# Reading a nanobody interface, one mutation at a time

A protein surface that mixes charged, polar and greasy side chains poses an awkward problem. A binder must cover the nonpolar parts while compensating every charge or hydroxyl that it takes away from water, and must do so without crowding. The surface in this case belonged to a Campylobacter protein annotated as a conserved domain protein, and the binder was a nanobody (VHH) of 118 residues.

Target sequence: MRKILILTLICTTLFGKININDASRYELMTLGKISAGQADMLINFRKNREITDVTDLRVITGFEKYDTEILEKNFDFSPKAVQEIPKKT

Starting nanobody: EVQLVESGGGLVQAGGSLRLSCAASGSITNVLLSRWYRQAPGKQRELVASIFSDGYTHYVDSVKGRFTISRDNAENTLYLQMNSLKPEDTAVYYCWDLSYDGTLRDYWGQGTQVTVSS

Structure prediction before any mutation:
Amino acid sequence: MRKILILTLICTTLFGKININDASRYELMTLGKISAGQADMLINFRKNREITDVTDLRVITGFEKYDTEILEKNFDFSPKAVQEIPKKT
Amino acid sequence: EVQLVESGGGLVQAGGSLRLSCAASGSITNVLLSRWYRQAPGKQRELVASIFSDGYTHYVDSVKGRFTISRDNAENTLYLQMNSLKPEDTAVYYCWDLSYDGTLRDYWGQGTQVTVSS
């Protein structure tokens, strides 16, 4: 546990931030300074809708007035998937 | 099926201004978040600006101070005021709305071309 946590922090500092869509519940709570409930709501949200900008967070229950600077500072919000405009809608 | 329709694109010289508009083809209830995206040839689509139902706005660094997103609630129309345009702003611009009616739904426009000549 402690060894894994130390390696995670060092890698994040040296090689960039953890992507918000990949972050564990523990990483979200500790690095993002959010509650377990908030972390669970964020993880539930990203199961069906990729988070592609820090401002996406403001539509998640429990984040409506959250100061997004903390998460933006500590996590990468770059899209992992190519975003396409649905041609048939 | 509701679609968003952009207008106001065109050709403009560097340093000029354009105002983009986005209106829905039908009724969309409870819009939580509206955005403008753009896509230049050969590049991935990028977020330009966001506006939330409470008026909070956010911009990508490259357009801060030059672009302004706004929404006219009476006309239910999204705007992007683009000032001090640069050739790098040349792209197809898309509007996007996120609504909630028990389920999150997103709506896309078909895009409007903005071309900035030097």
């Amino acid at each position: 546990m402690r060894k894994i946590l130390i390696l995670t922090l060092i890698c994040t500092t040296l090689f960039g931030k953890i992507n918000i869509n990949d972050a564990s519940r523990y990483e979200l709570m500790t690095l993002g300074k959010i509650s377990a409930g908030q972390a669970d709501m964020l993880i539930n949200f990203r199961k069906n809708r990729e988070i592609t900008d820090v401002t996406d967070l403001r539509v998640i229950t429990g984040f409506e007035k959250y100061d997004t600077e903390i998460l933006e500072k500590n996590f990468d919000f770059s899209p992992k998937a190519v975003q396409e405009i649905p041609k048939k809608t | 099926e509701v679609q968003l329709v952009e207008s106001g694109g065109g050709l403009v010289q560097a340093g000029g201004s354009l105002r983009l508009s986005c209106a829905a083809s039908g009724s969309i209830t409870n819009v939580l978040l509206s955005r403008w995206y753009r896509q230049a040839p050969g590049k991935q689509r990028e977020l330009v600006a966001s506006i939330f139902s409470d008026g909070y706005t956010h911009y990508v660094d490259s357009v801060k101070g030059r672009f302004t997103i706004s929404r006219d609630n009476a006309e239910n129309t999204l705007y992007l005021q683009m000032n001090s345009l640069k050739p790098e702003d040349t792209a197809v611009y898309y509007c996007w709305d996120l609504s909630y009616d028990g389920t999150l739904r997103d709506y896309w426009g078909q895009g409007t071309q903005v071309t900035v000549s030097s």

Nothing was measured here: every structure and every outcome was a computed prediction. Residues are numbered sequentially along each chain, not by an antibody numbering scheme. Each step made one mutation in the best design so far and was compared with that design. The starting nanobody had no reliable modelled position on the target.

## Step 1: L98I

Binder L98, in CDR3, had no assignable contacts. Isoleucine kept its size but moved the branch next to the backbone. The model said that L98I weakened the interface. The variant also lacked a dependable placement, so no contact could explain the loss.

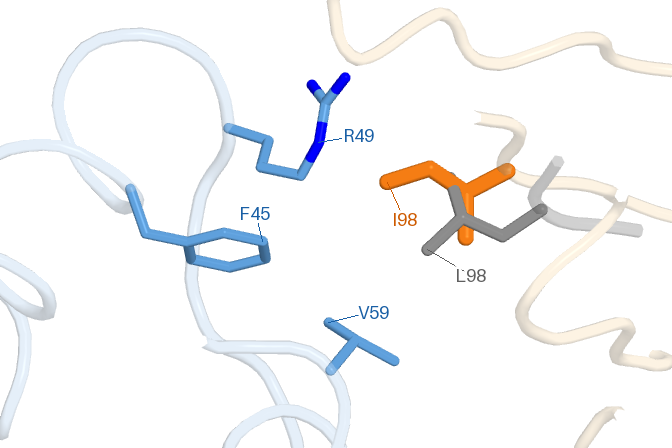
L98I near target F45, R49 and V59, with the old side chain gray, the new one orange and target residues blue. Only one of the repeated predictions is pictured each time, with dashes for its possible hydrogen bonds; some don't hold up in repeat predictions, and the text doesn't count them.

## Step 2: L33I

The same exchange was made at binder L33 in CDR1, whose partners were likewise unknown. Following L33I, the nanobody was expected to bind less tightly. Its position remained uncertain, and the cause unclear.

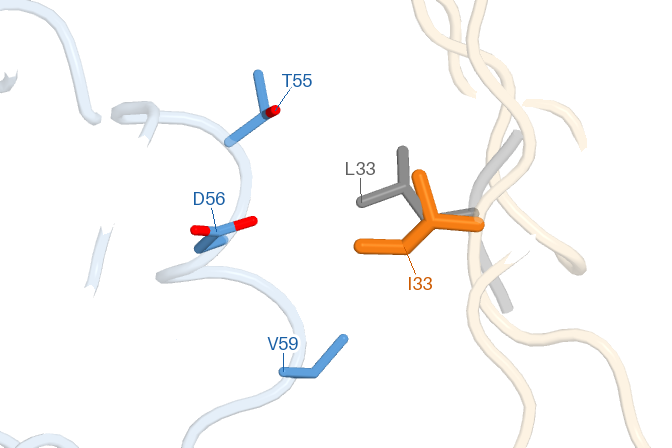
L33I beside target T55, D56 and V59.

## Step 3: L104T

Binder L104 in CDR3, also without defined contacts, became the smaller, more polar threonine. The modelled interface was plausibly less stable afterward. Losing nonpolar surface may have mattered, but there was no settled complex in which to check.

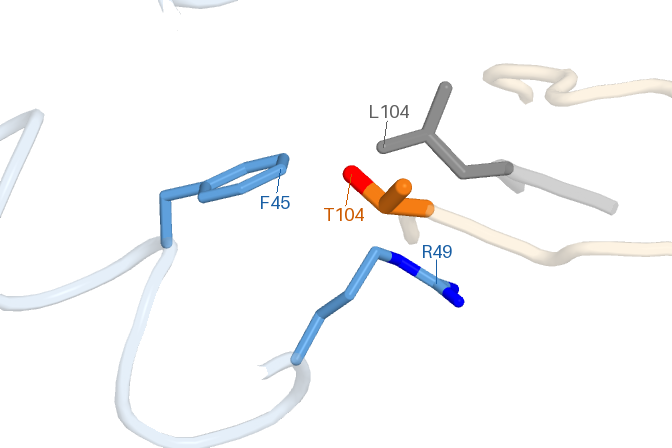
L104T with target F45 and R49.

## Step 4: Y56E

Binder Y56 in CDR2 had no established partner, and glutamate replaced its ring with a negative charge. Placed in the starting design, Y56E shifted predicted binding unfavorably. The arrangement stayed unresolved, so the lost ring and the added charge could not be told apart.

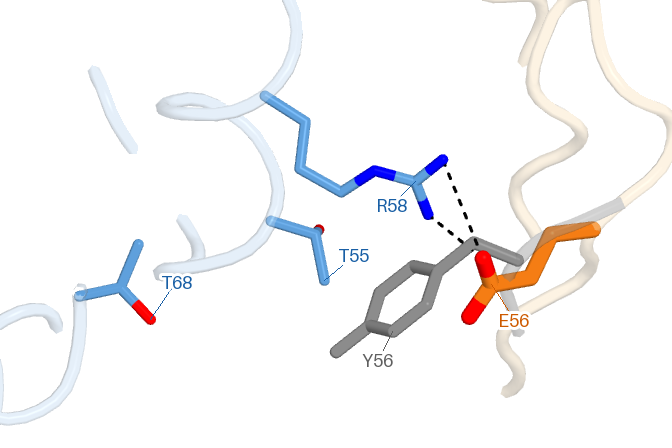
Y56E near target T55, R58 and T68.

## Step 5: R35G

Binder R35 in CDR1 could not yet be assigned contacts, and glycine removed its side chain altogether. The computed result was a loss in affinity. The missing positive charge or a looser backbone could have been responsible, though no trustworthy complex emerged to show it.

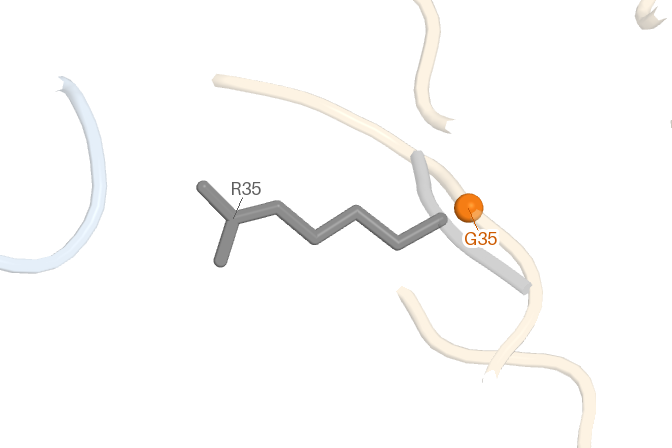
R35G with the old binder overlaid on the new pose and no target residue near enough to draw.

## Step 6: D106Q

Binder D106 in CDR3, with no known partner, became a longer, neutral glutamine. The variant looked like a worse binder in the prediction. It too found no firm position, which left the result unexplained.

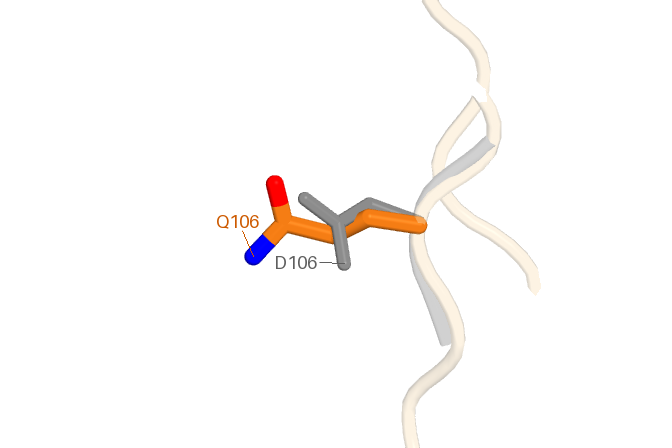
D106Q with the old binder superimposed on the new pose and no target residue within drawing range.

## Step 7: S50Y

Binder S50 in CDR2 had no defined contacts, and tyrosine put a large ring in place of its small side chain. The model said that S50Y weakened the interface. With the placement still doubtful, crowding was only a guess.

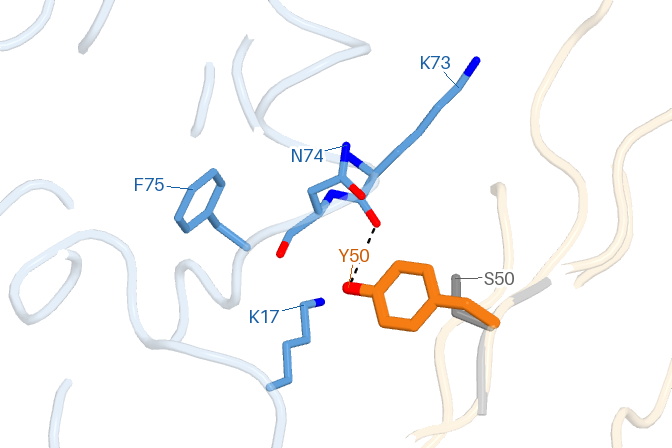
S50Y near target K17, K73, N74 and F75, with the old binder overlaid on the new pose.

## Step 8: T103N

Binder T103 in CDR3, again without assignable contacts, was exchanged for another small polar residue. Following T103N, the nanobody was predicted to bind about as tightly as before. It still had no reliable position, and the mutation was not kept.

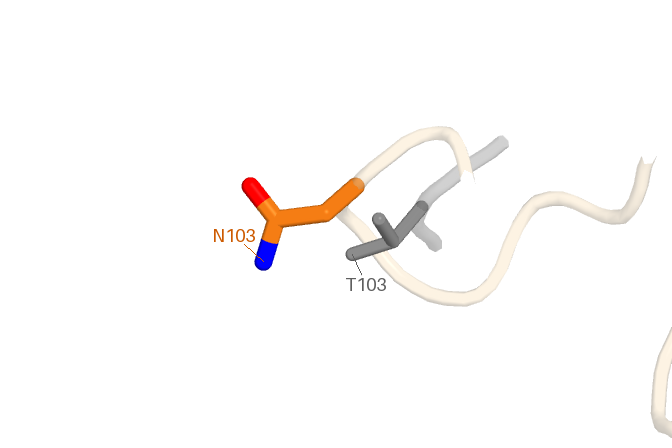
T103N, with no target residue close enough to show.

## Step 9: F52Y

Binder F52 in CDR2 had no established contacts, and tyrosine added a hydroxyl to its ring. The modelled interface was plausibly less stable after F52Y. No convincing complex appeared, so the hydroxyl's role could not be traced.

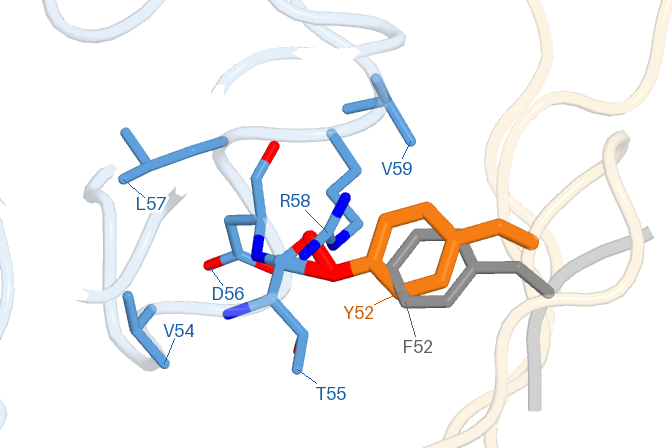
F52Y beside the target stretch from V54 to V59.

## Step 10: F52L

The same binder phenylalanine, its partners still undefined, became the smaller, nonaromatic leucine. F52L shifted predicted binding favorably and was carried forward.

The nanobody now took up a definite position, with L52 resting against T55 and R58 on a target helix. Leucine probably suited the methyl group of threonine and the hydrocarbon stem of arginine, fitting where a rigid ring could not.

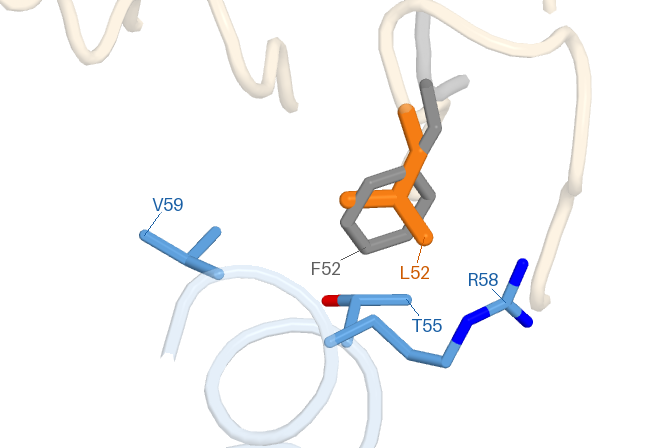
F52L with target T55, R58 and V59.

## Step 11: R35K

In the F52L design, binder R35 formed salt bridges with target D53 and D56 and a hydrogen bond to target T55. Lysine kept the charge on a smaller head group. The computed result was a large gain in affinity, and R35K joined F52L in the best design so far.

K35 retained the salt bridges and hydrogen-bonded to target T52 instead. Binder Y37 gained packing and a hydrogen bond with T52, and binder L33 settled against target D56. Meanwhile binder H58 lost its packing on target V54, and binder L104 lost its packing and backbone hydrogen bond with target R49. The compact ammonium group probably satisfied the aspartates while letting its neighbors approach more closely.

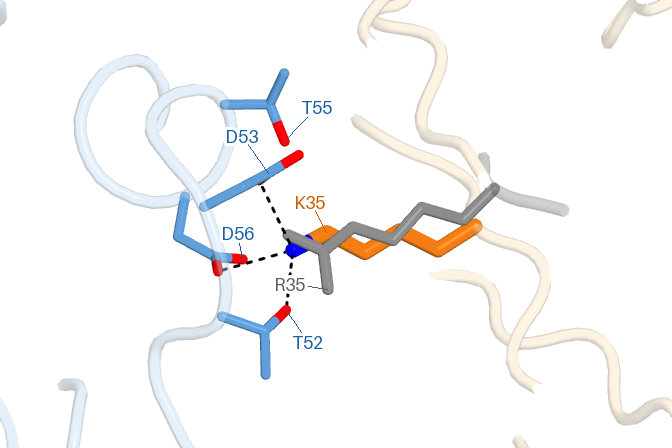
R35K among target T52, D53, T55 and D56.

## Step 12: L52Y

Binder L52 lay against target T55 and R58, and tyrosine returned a ring to that spot. The variant looked like a far worse binder in the prediction. The defined binding position disappeared. Neither aromatic residue tried here supported a reliable complex, which suggested that a ring was too bulky.

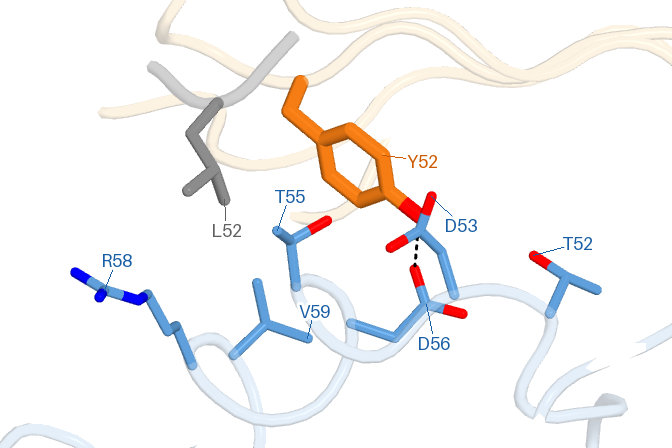
L52Y near target T52, D53, T55, D56, R58 and V59.

## Step 13: S50Y

Binder S50 now hydrogen-bonded to target D53 and nestled against target T55, a new setting for the tyrosine substitution. The model said that S50Y greatly weakened the interface. The nanobody could no longer be placed with confidence. Tyrosine has a hydroxyl too, but holds it much farther out, so it probably missed the aspartate while crowding the threonine.

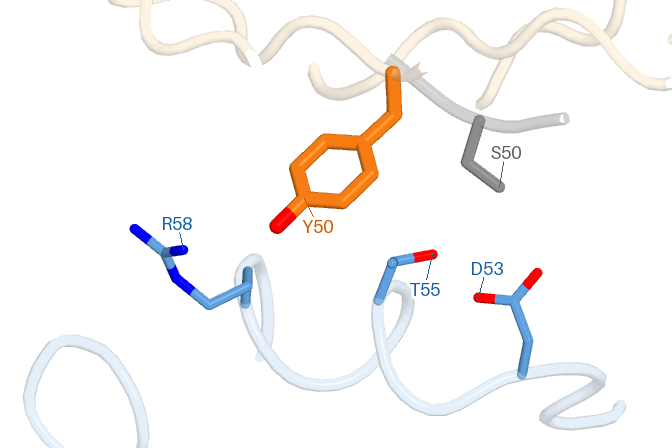
S50Y with target D53, T55 and R58.

## Step 14: H58E

Binder H58 in CDR2 leaned on target D53 and hydrogen-bonded to it. Following its replacement by glutamate, the nanobody was expected to bind much less tightly. No dependable complex remained. The likely reason was that a hydrogen-bond donor had given way to a carboxylate, which would repel the aspartate.

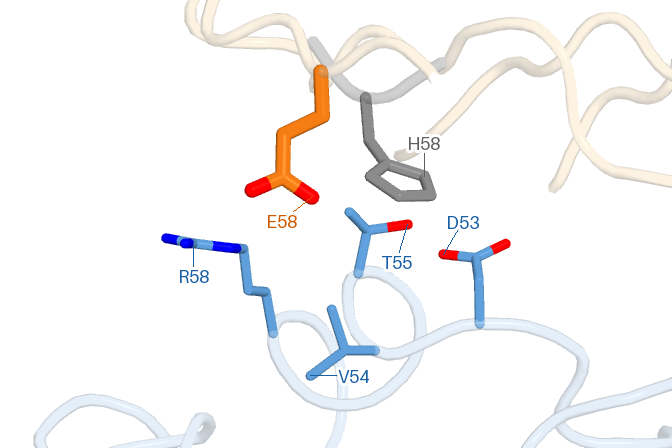
H58E beside target D53, V54, T55 and R58.

## Step 15: L32F

Binder L32 in CDR1 made a nonpolar contact with target V59, and phenylalanine offered a larger, flatter surface. The modelled interface was plausibly far less stable after L32F. The binding position became uncertain. Since both residues are hydrophobic, size or shape was the probable obstacle.

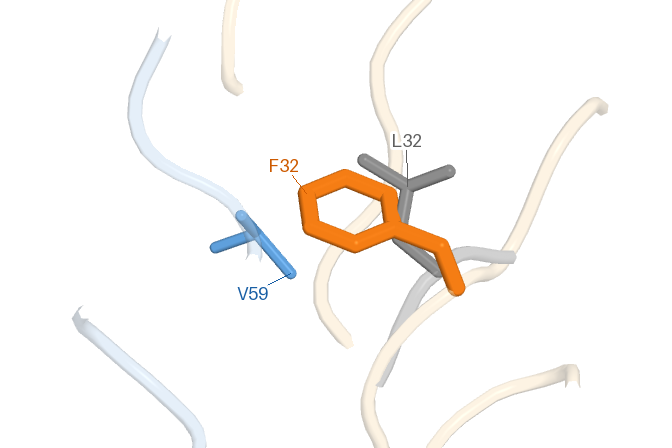
L32F near target V59, with the variant overlaid on the earlier design's pose.

## Step 16: W96R

Binder W96 in CDR3 only grazed target R49 and D56, and arginine brought a positive charge between them. Placed in the best design so far, W96R shifted predicted binding unfavorably.

R96 ended up close to the like charge of target R49. Binder L104 regained its packing and backbone hydrogen bond with R49, and binder S50 gained a hydrogen bond to target T55. Repulsion, perhaps with the loss of the tryptophan's bulk, apparently outweighed those additions.

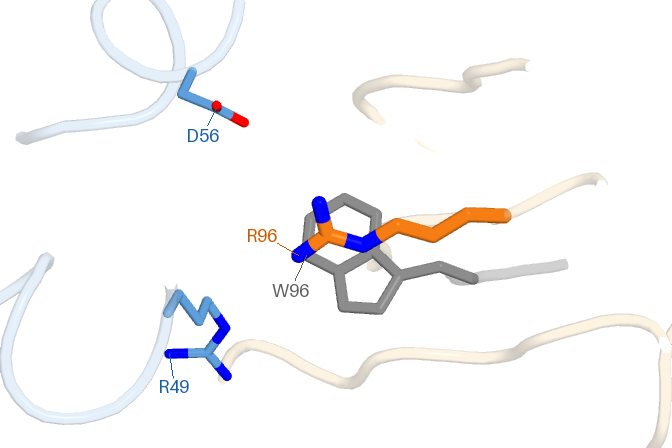
W96R with target R49 and D56.

## Step 17: L52S

Binder L52, in contact with target T55 and R58, was shortened to a polar serine. The computed result was a loss in affinity.

The complex held, but S52 touched only R58. New hydrogen bonds joined binder S50 to target T55 and binder Y56 to target T68, and binder H58 met target V54 again. However, binder Y37 and L47 lost their hold on target T52. Serine seemed too small to fill the space that leucine had occupied and the rings had overfilled.

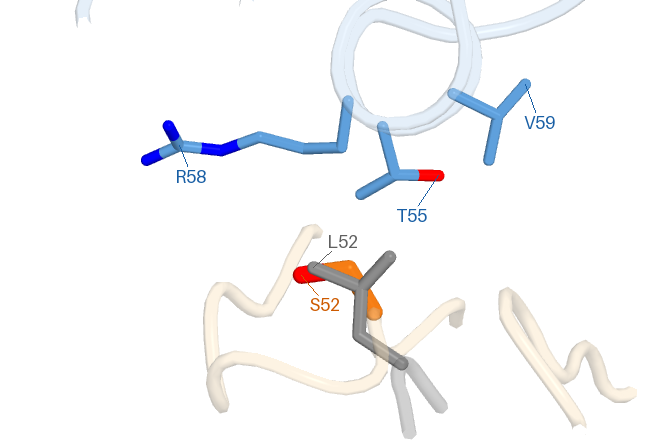
L52S near target T55, R58 and V59.

## Step 18: R105V

Binder R105 in CDR3 had no persistent contact with the target, and valine removed its charge and much of its length. The variant looked like a better binder in the prediction, and R105V was carried forward.

V105 made no lasting contact either. Its neighbor D106 gained packing against target R49, while binder L98 left target V59. Valine may have reshaped the loop or eased repulsion from R49, but the contacts did not settle the reason.

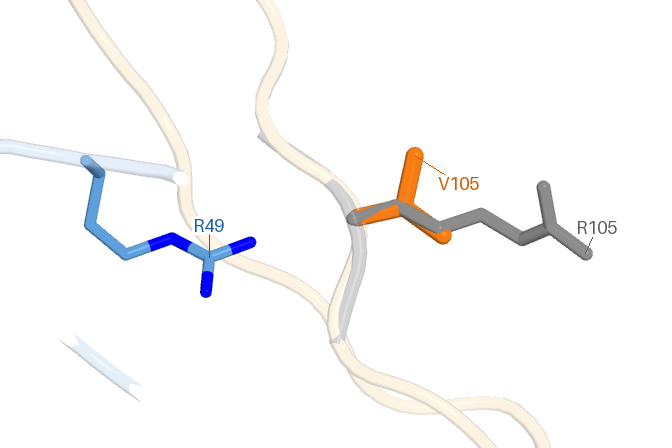
R105V with target R49.

## Step 19: Y56F

Binder Y56 rested against target T55, and phenylalanine removed only its hydroxyl. The model said that Y56F left the interface essentially intact, and tyrosine was retained. F56 made the same contact, suggesting that the ring did the work. That reading also fit the earlier loss with glutamate.

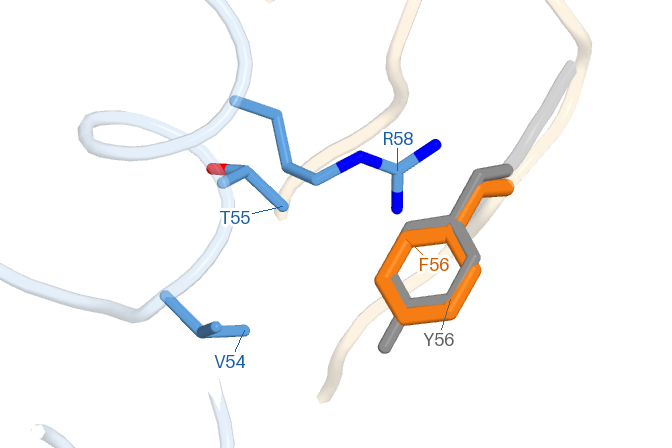
Y56F beside target V54, T55 and R58.

## The design with F52L, R35K and R105V

The best design overall carried these three mutations. It was predicted to bind far better than the starting nanobody, although its modelled interface was only moderately certain.

Final nanobody: EVQLVESGGGLVQAGGSLRLSCAASGSITNVLLSKWYRQAPGKQRELVASILSDGYTHYVDSVKGRFTISRDNAENTLYLQMNSLKPEDTAVYYCWDLSYDGTLVDYWGQGTQVTVSS

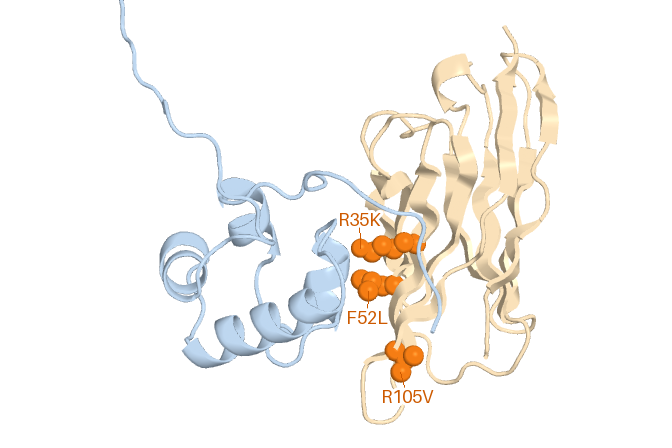
The final complex, with the target pale blue, the binder pale orange and the side chains that differ from the start as orange spheres.

## What the predictions favored for this target

The core of the site ran from target T52 to V59. Its aspartates, D53 and D56, favored a positive charge at binder position 35, with lysine well ahead of arginine. Target D53 also took hydrogen bonds from binder S50 and H58, while binder Y37 and L47 covered target T52.

Around target T55, R58 and V59, the predictions favored nonpolar side chains of moderate size, especially leucine at binder positions 52 and 32, with L33 alongside. Binder position 56 accepted either tyrosine or phenylalanine, and binder D54 formed a salt bridge with target R58.

At target F45 and R49, binder L98 and L104 supplied packing, and binder D106 paired with the arginine. Valine was preferred to arginine at binder position 105. Mutations at 33, 98, 104 and 106 were tried only before a reliable complex existed, so those preferences were less secure. Framework contacts from binder Q3, Q44, R45 and Y94 to the target's tail, between A81 and K88, went untested.

The predictions disfavored aromatic rings at binder positions 32, 50 and 52, serine at 52, an acid at 58 facing target D53, and arginine at 96 beside target R49. Overall, they favored complementary charges and side chains just large enough to fill the available space.